Side-chain changes in a minibinder against an SH3 domain-binding glutamic acid-rich-like protein

The binder covered a surface made of loops and adjoining helical residues in the N-terminal half of the target, together with an extended stretch near its C-terminus. The target was the SH3 domain-binding glutamic acid-rich-like protein from Panheteroptera, possibly a single domain of it, and the binder had 81 residues and three helices. All structures and effects on binding were computed, and none was measured.

Target sequence: MVIKVYTSGISGNKEVKKRQQRIMMILESKGIAYEAIDITEPGNEDDKQFMQDHAKPKEGAKHPLPPQIFNELDYCGDYEGFDVANENDELEIFLKMPLPPAPPAPVVNGKVPEPEPEVNFGKITVHRELKFRLEN

Starting binder sequence: SPYEKLIKKNRKYVEEAMENLREIRDNVKSISKKRKYKLALQLIHVYDDLDEIRIESPVLEDLVDEAEDLADEVETELIFN

The two are predicted to dock like this:
Amino acid sequence: MVIKVYTSGISGNKEVKKRQQRIMMILESKGIAYEAIDITEPGNEDDKQFMQDHAKPKEGAKHPLPPQIFNELDYCGDYEGFDVANENDELEIFLKMPLPPAPPAPVVNGKVPEPEPEVNFGKITVHRELKFRLEN
Amino acid sequence: SPYEKLIKKNRKYVEEAMENLREIRDNVKSISKKRKYKLALQLIHVYDDLDEIRIESPVLEDLVDEAEDLADEVETELIFN
């Protein structure tokens, strides 16, 4: 049994990046085996198609957007479902896993966020070249 | 003033980025798969620049928000089209 986390490896959206990282951090902290599948990587077109065919898009959306979570081939849900299940200590139900034995000792209170890379603000005048264009 | 010059440069960048985003959105079906992937990679830099511009020029927050929304739409089209 392997949890499949379908991701976008090239998303520039910070919230998408944070959500994808948080899913994997939580799975790792709980010792849950998973495979991250980057739907944007060349060669992963079949994986992208599988996610599109079997995940549920949000109301009004044309496509289901990563991250999307499966147990093998069975759809579990998106980040919002994962986050709610984790907060309610129901993650194993959400992931369609057998219930674990009695839980370990209570959680430690020390939340230390990972430091983000710091940008040196002493360099205010930055020359930006916009290379994002449709040109031959 | 240096701040006014910076705001003008940043606004110009955001406006040009939005023009390019609209052009790509309107032509996405005619763009090759290989080019779509390259454009999606380049779009990461646009997100980074928008984040910096938000910090440097807080008065541009609404324009940056609009540009980020458009970038999200274009990213989705590049990935799924």

Each design was built on and compared with the baseline, the best design up to that point. Changed residues always belong to the binder, and the residues they contact to the target.

Design 1 had methionine in place of Leu21 (helix 1), which lay against Phe132, and glutamine in place of Ile44 (helix 2), which lay against Ile10. The pair was predicted to be beneficial and became the baseline. Both contacts persisted, and Gln44 added a hydrogen bond to the Ile10 backbone. A polar amide may suit this loop's exposed backbone, although Met21 could also have contributed.

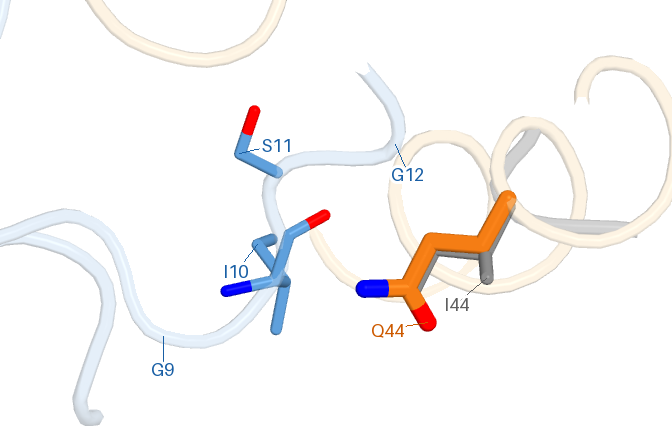
Glutamine (orange) in place of Ile44 (gray), with target residues Gly9 to Gly12 (blue). In every panel, a dashed line is a polar contact in that particular model; the text goes by what most predictions agree on, which may be fewer bonds.

Design 2 carried alanine in place of Lys33 (helix 2), which formed a salt bridge with Glu45, and asparagine in place of Asp72 (helix 3), which hydrogen-bonded to Asn13. Predicted affinity increased, and both changes were kept. Ala33 made no stable contact and Asn72 simply rested against Asn13. The benefit may have been indirect, since binder Glu68 gained a salt bridge to Lys14 and binder Glu75 regained a hydrogen bond to Ser11 lost in design 1.

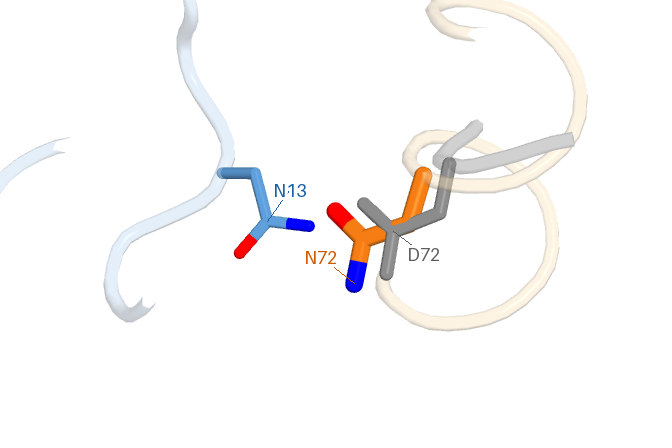
Asparagine in place of Asp72, with target Asn13.

Design 3 altered helix 3, with glutamine in place of Glu68, the partner of Lys14, and serine in place of Phe80, which sat among Ile39, Met51, Gln52 and His63. This was predicted to be strongly deleterious, and the baseline stood. Gln68 lost the salt bridge, while Ser80 touched His63 and made a backbone hydrogen bond to Gln52 but no longer reached Ile39 or Met51. Losing either the charge pair or the nonpolar packing could account for the result.

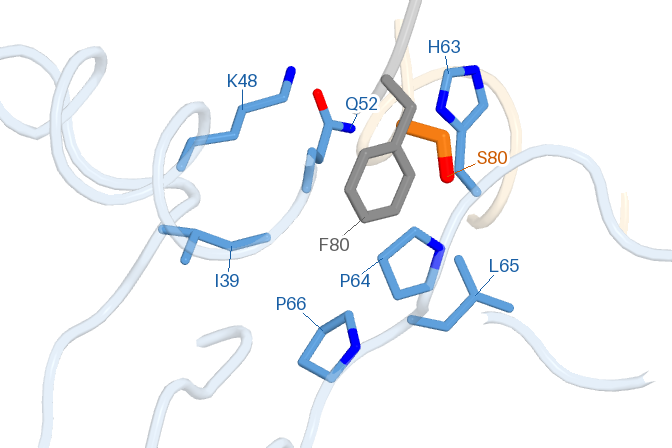
Serine in place of Phe80, with target residues including Ile39, Gln52 and His63.

Design 4 had only isoleucine in place of Met21, beside Phe132. The change was expected to reduce affinity and was dropped. Ile21 still met Phe132, so this contact did not explain the decline. A side chain branched close to the backbone may fit this helical position less well than leucine or methionine.

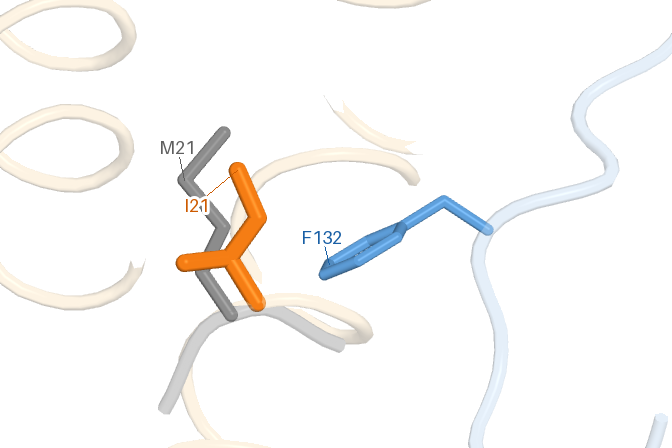
Isoleucine in place of Met21, with target Phe132.

Design 5 placed two changes in helix 1: glutamine in place of Glu16, which touched Leu130 and paired with Arg133, and serine in place of Asn20, which touched Phe132 and Arg133 and hydrogen-bonded to the Phe132 backbone. They were predicted to be neutral and were not retained. Gln16 only grazed Leu130 and both residues lost Arg133, but Ser20 preserved the hydrogen bond. These Arg133 contacts appeared dispensable.

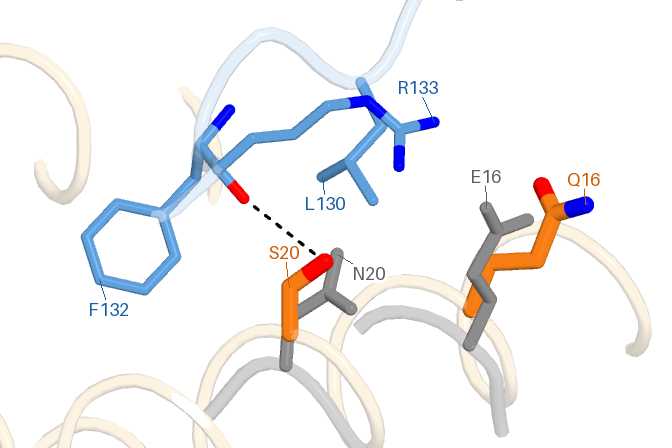
Serine in place of Asn20 and glutamine in place of Glu16, with target Leu130, Phe132 and Arg133.

Design 6 introduced tryptophan in place of Tyr13 (helix 1), which leaned on Arg128 and Leu130. Predicted affinity was essentially unchanged, and tyrosine stayed. Trp13 covered the same residues and added a hydrogen bond to the Arg128 backbone, suggesting that either aromatic ring could serve here.

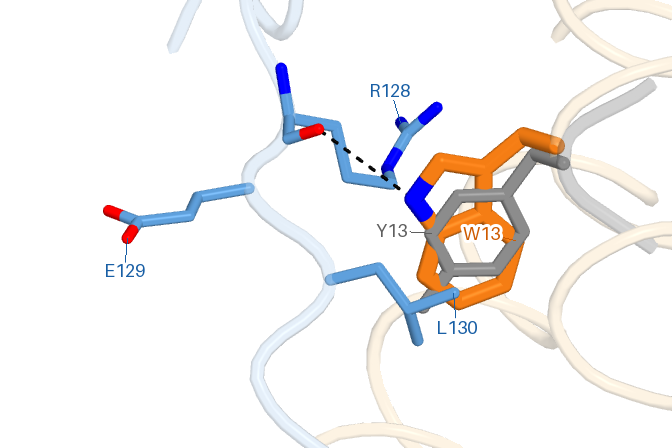
Tryptophan in place of Tyr13, with target Arg128, Glu129 and Leu130.

In design 7, aspartate stood in place of Asn27 (helix 1), a neighbor of Leu134. The change was predicted to be neutral and was not adopted. Asp27 kept the contact, which probably depended more on shape than on charge.

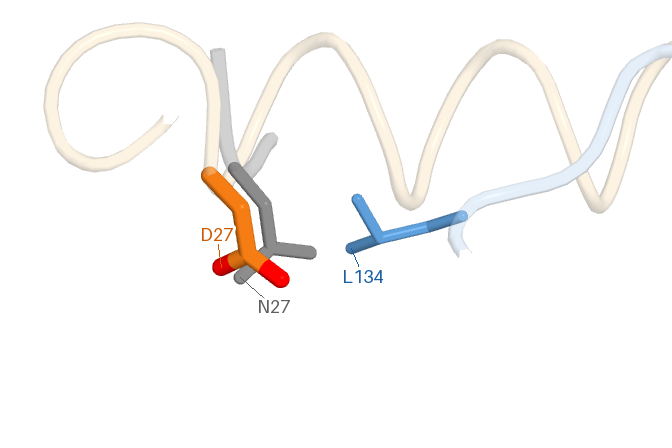
Aspartate in place of Asn27, with target Leu134.

Design 8 had leucine in place of Ala40 (helix 2), which scarcely reached Ile10. Predicted affinity increased greatly, making this the baseline. Leu40 pressed against both Ile10 and target Thr40. Nearby, binder Gln44 gained contact with Ser11 and shifted its hydrogen bond from the backbone of Ile10 to that of Gly12. The longer nonpolar side chain likely filled a gap between the two target loops.

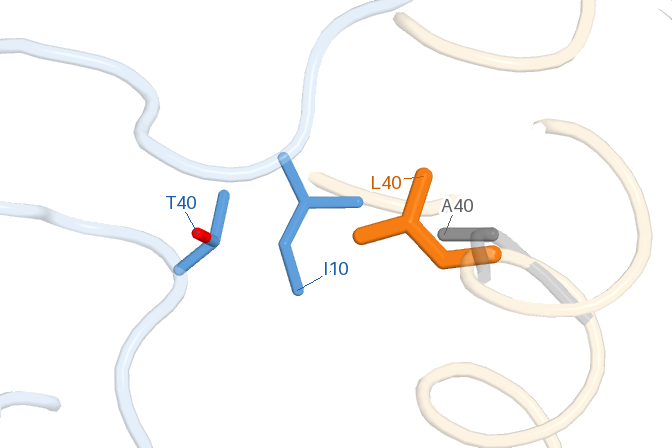
Leucine in place of Ala40, with target Ile10 and Thr40.

Design 9 combined, in helix 2, glutamate in place of Asp48, which had no stable target contact, and tyrosine in place of Glu52, which formed a salt bridge with Arg128. The pair was expected to enhance affinity and was carried forward. Glu48 also lacked a partner and Tyr52 merely brushed Arg128, so their own contacts did not explain the gain. New packing of binder Ile55 against Phe121 may have contributed.

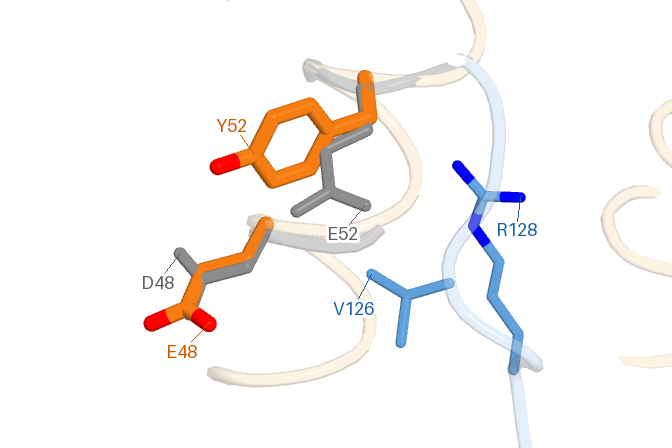
Tyrosine in place of Glu52 and glutamate in place of Asp48, with target Val126 and Arg128.

Design 10 had arginine in place of Tyr37 (helix 2), which rested on Ile10 and Pro42, and glutamate back in place of Tyr52, at the edge of Arg128. The predicted effect was neutral, leaving the baseline as it was. Arg37 kept Pro42 and traded Ile10 for a hydrogen bond to the Thr40 backbone, while Glu52 restored the salt bridge. Both changes may have been minor, or their effects may have cancelled.

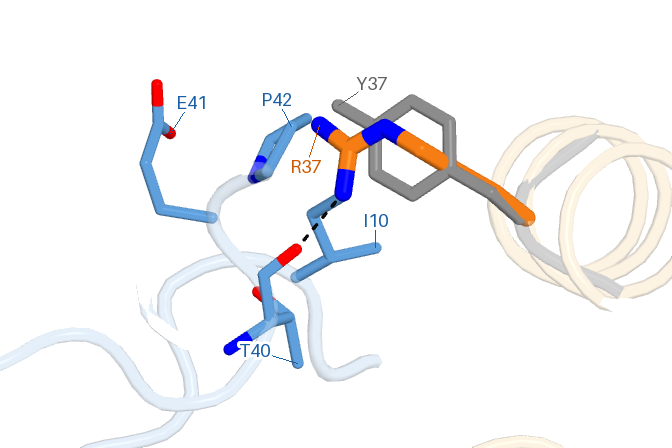
Arginine in place of Tyr37, with target Ile10, Thr40, Glu41 and Pro42.

Design 11 carried methionine in place of Gln42 (helix 2), which touched Lys131 and Phe132, and threonine in place of Glu68, which paired with Lys14. These changes were expected to hurt considerably and were discarded. Met42 kept both neighbors, but Thr68 had no stable contact, and binder Leu40 drew away from Thr40. Together with design 3, this pointed to the Lys14 salt bridge, although neither design isolated it.

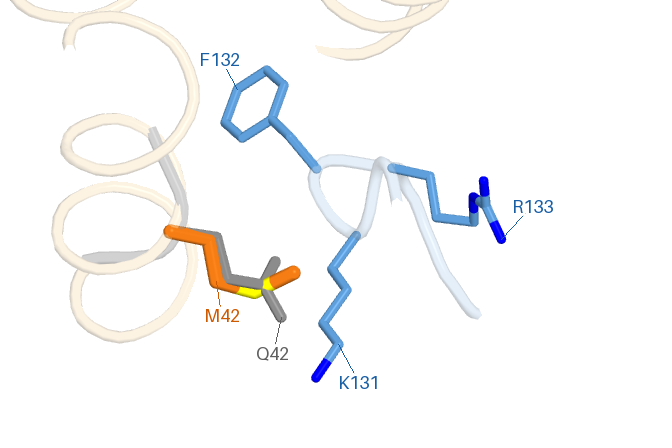
Methionine in place of Gln42, with target Lys131, Phe132 and Arg133.

Design 12 had methionine in place of Asn10 (helix 1), which hydrogen-bonded to Arg128, and glycine in place of Tyr13, which covered Arg128 and Leu130. Predicted affinity decreased, and neither was kept. Met10 found no lasting partner, Gly13 hardly met Leu130, and binder Asp49 and Ile53 stopped packing against Arg128. The cradle around that arginine probably loosened, and glycine may also have destabilized the helix.

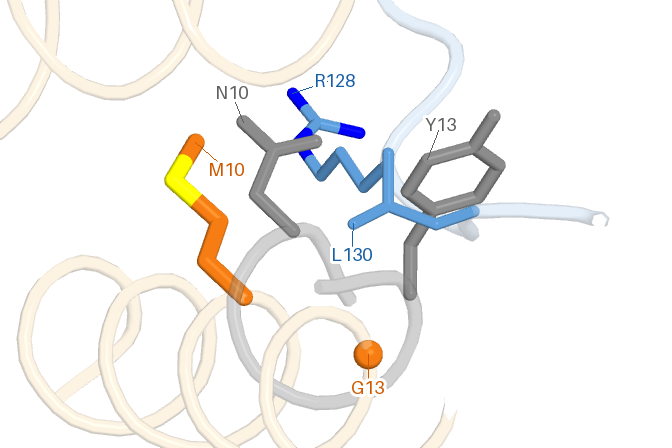
Glycine in place of Tyr13 and methionine in place of Asn10, with target Arg128 and Leu130.

Design 13 used valine in place of Leu40, which spanned Ile10 and Thr40, and alanine in place of Glu77 (helix 3), which lightly touched Lys62. The combination was predicted to be deleterious and was set aside. Val40 reached only Ile10, binder Gln44 lost its packing on Ile10 and Ser11, and Ala77 made no stable contact. Valine, like alanine earlier, was plausibly too short at position 40, though the change at 77 could have shared the cost.

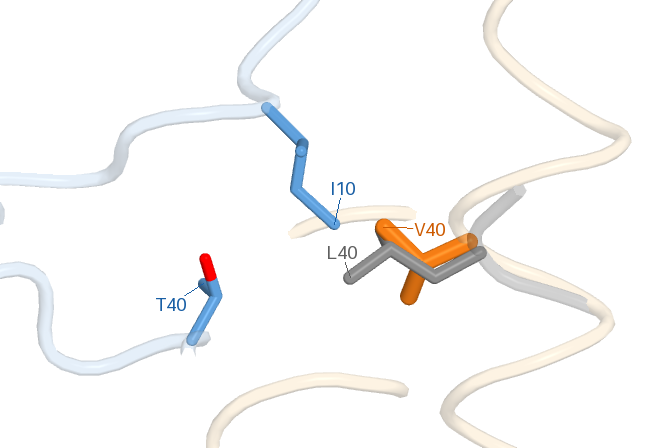
Valine in place of Leu40, with target Ile10 and Thr40.

Design 14 paired phenylalanine in place of Ile55 (helix 2), which nestled against Val119 and Phe121, with alanine again in place of Glu77, near Lys62. This was expected to reduce affinity, so the baseline remained. Neither new residue held a target contact. The rigid ring may not have fitted where isoleucine did, but alanine at 77, common to this design and the previous one, could also have been responsible.

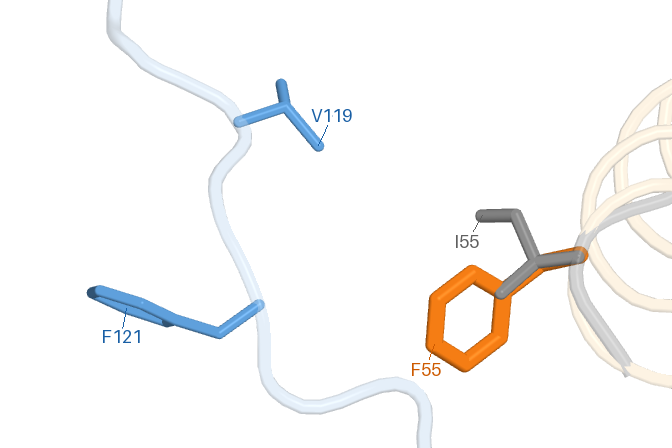
Phenylalanine in place of Ile55, with target Val119 and Phe121.

Design 15 had alanine in place of Tyr47 (helix 2), which lay over Gly12, and tyrosine in place of Phe80, then surrounded by Ile39, Met51, Gln52, His63 and Pro66. Predicted affinity decreased sharply, and the changes were rejected. Ala47 still touched Gly12. Tyr80 hydrogen-bonded to the Pro64 backbone and kept Gln52 and His63, but lost Ile39, Met51 and Pro66. As with serine, a hydroxyl-bearing side chain seemed ill suited to this partly nonpolar pocket, although removing the Tyr47 ring may also have mattered.

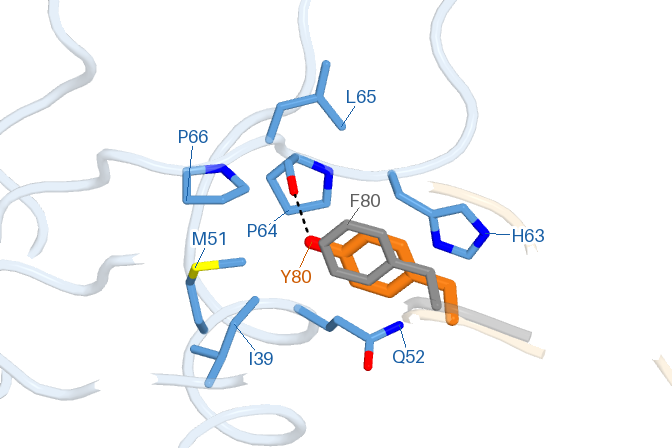
Tyrosine in place of Phe80, with target residues including Ile39, Met51, Pro64 and Pro66.

Design 16 had aspartate in place of Asn72, next to Asn13, and histidine in place of Glu75 (helix 3), which hydrogen-bonded to Ser11 and the Gly12 backbone. The pair was predicted to be strongly deleterious and was not kept. The complex could not be modelled reliably, so no new contacts could be assigned. Because the starting binder had accommodated Asp72, loss of the Glu75 carboxylate was the likelier, though unisolated, cause.

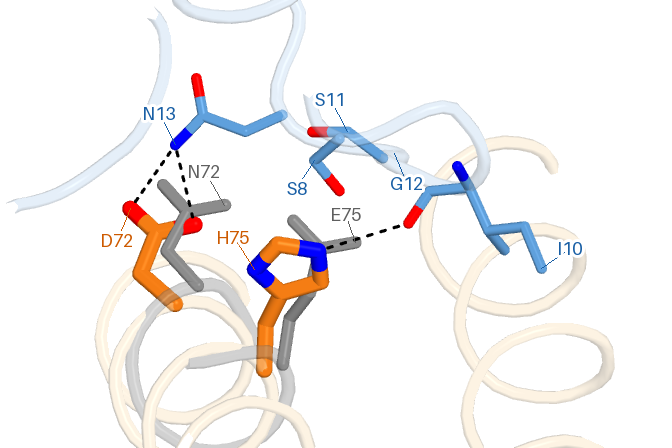
Histidine in place of Glu75 and aspartate in place of Asn72, with target Ser8 and Ile10 to Asn13.

The best design overall was design 9, which carried Met21, Ala33, Leu40, Gln44, Glu48, Tyr52 and Asn72. Its interface was modelled with confidence, and its predicted affinity was far above that of the starting binder.

Final binder sequence: SPYEKLIKKNRKYVEEAMENMREIRDNVKSISAKRKYKLLLQLQHVYEDLDYIRIESPVLEDLVDEAEDLANEVETELIFN

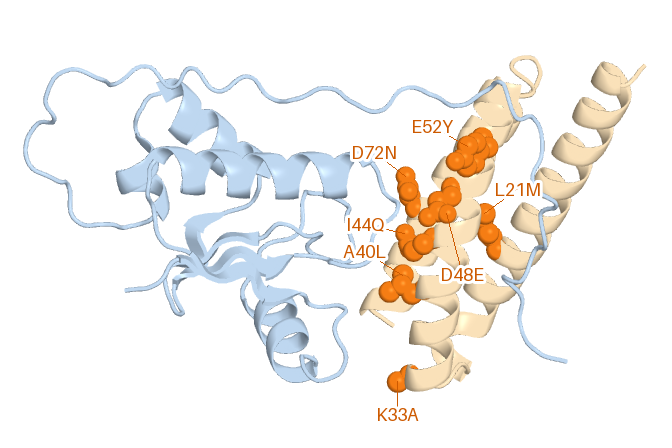
The final complex, with the target in pale blue, the binder in pale orange and side chains that differ from the start as orange spheres.

For this target, the predictions most clearly favored leucine at binder position 40, long enough to bridge target Ile10 and Thr40. They also favored methionine over isoleucine at 21, within the nonpolar group around target Phe132, and accepted either tyrosine or tryptophan at 13, against target Arg128 and Leu130. Evidence from paired changes, which was less certain, supported phenylalanine at 80 for the pocket by target Ile39 and Met51, isoleucine at 55 for target Val119 and Phe121, glutamate at 68 opposite target Lys14, and the hydrogen bonds of binder Gln44 and Glu75 to the target's Ser11–Gly12 loop. Binder positions 16, 20 and 27 tolerated the polar replacements tried. The predictions disfavored designs that shortened residue 40, stripped away the side chains holding target Arg128, put serine or tyrosine at 80, or removed the carboxylate at 68, 75 or 77.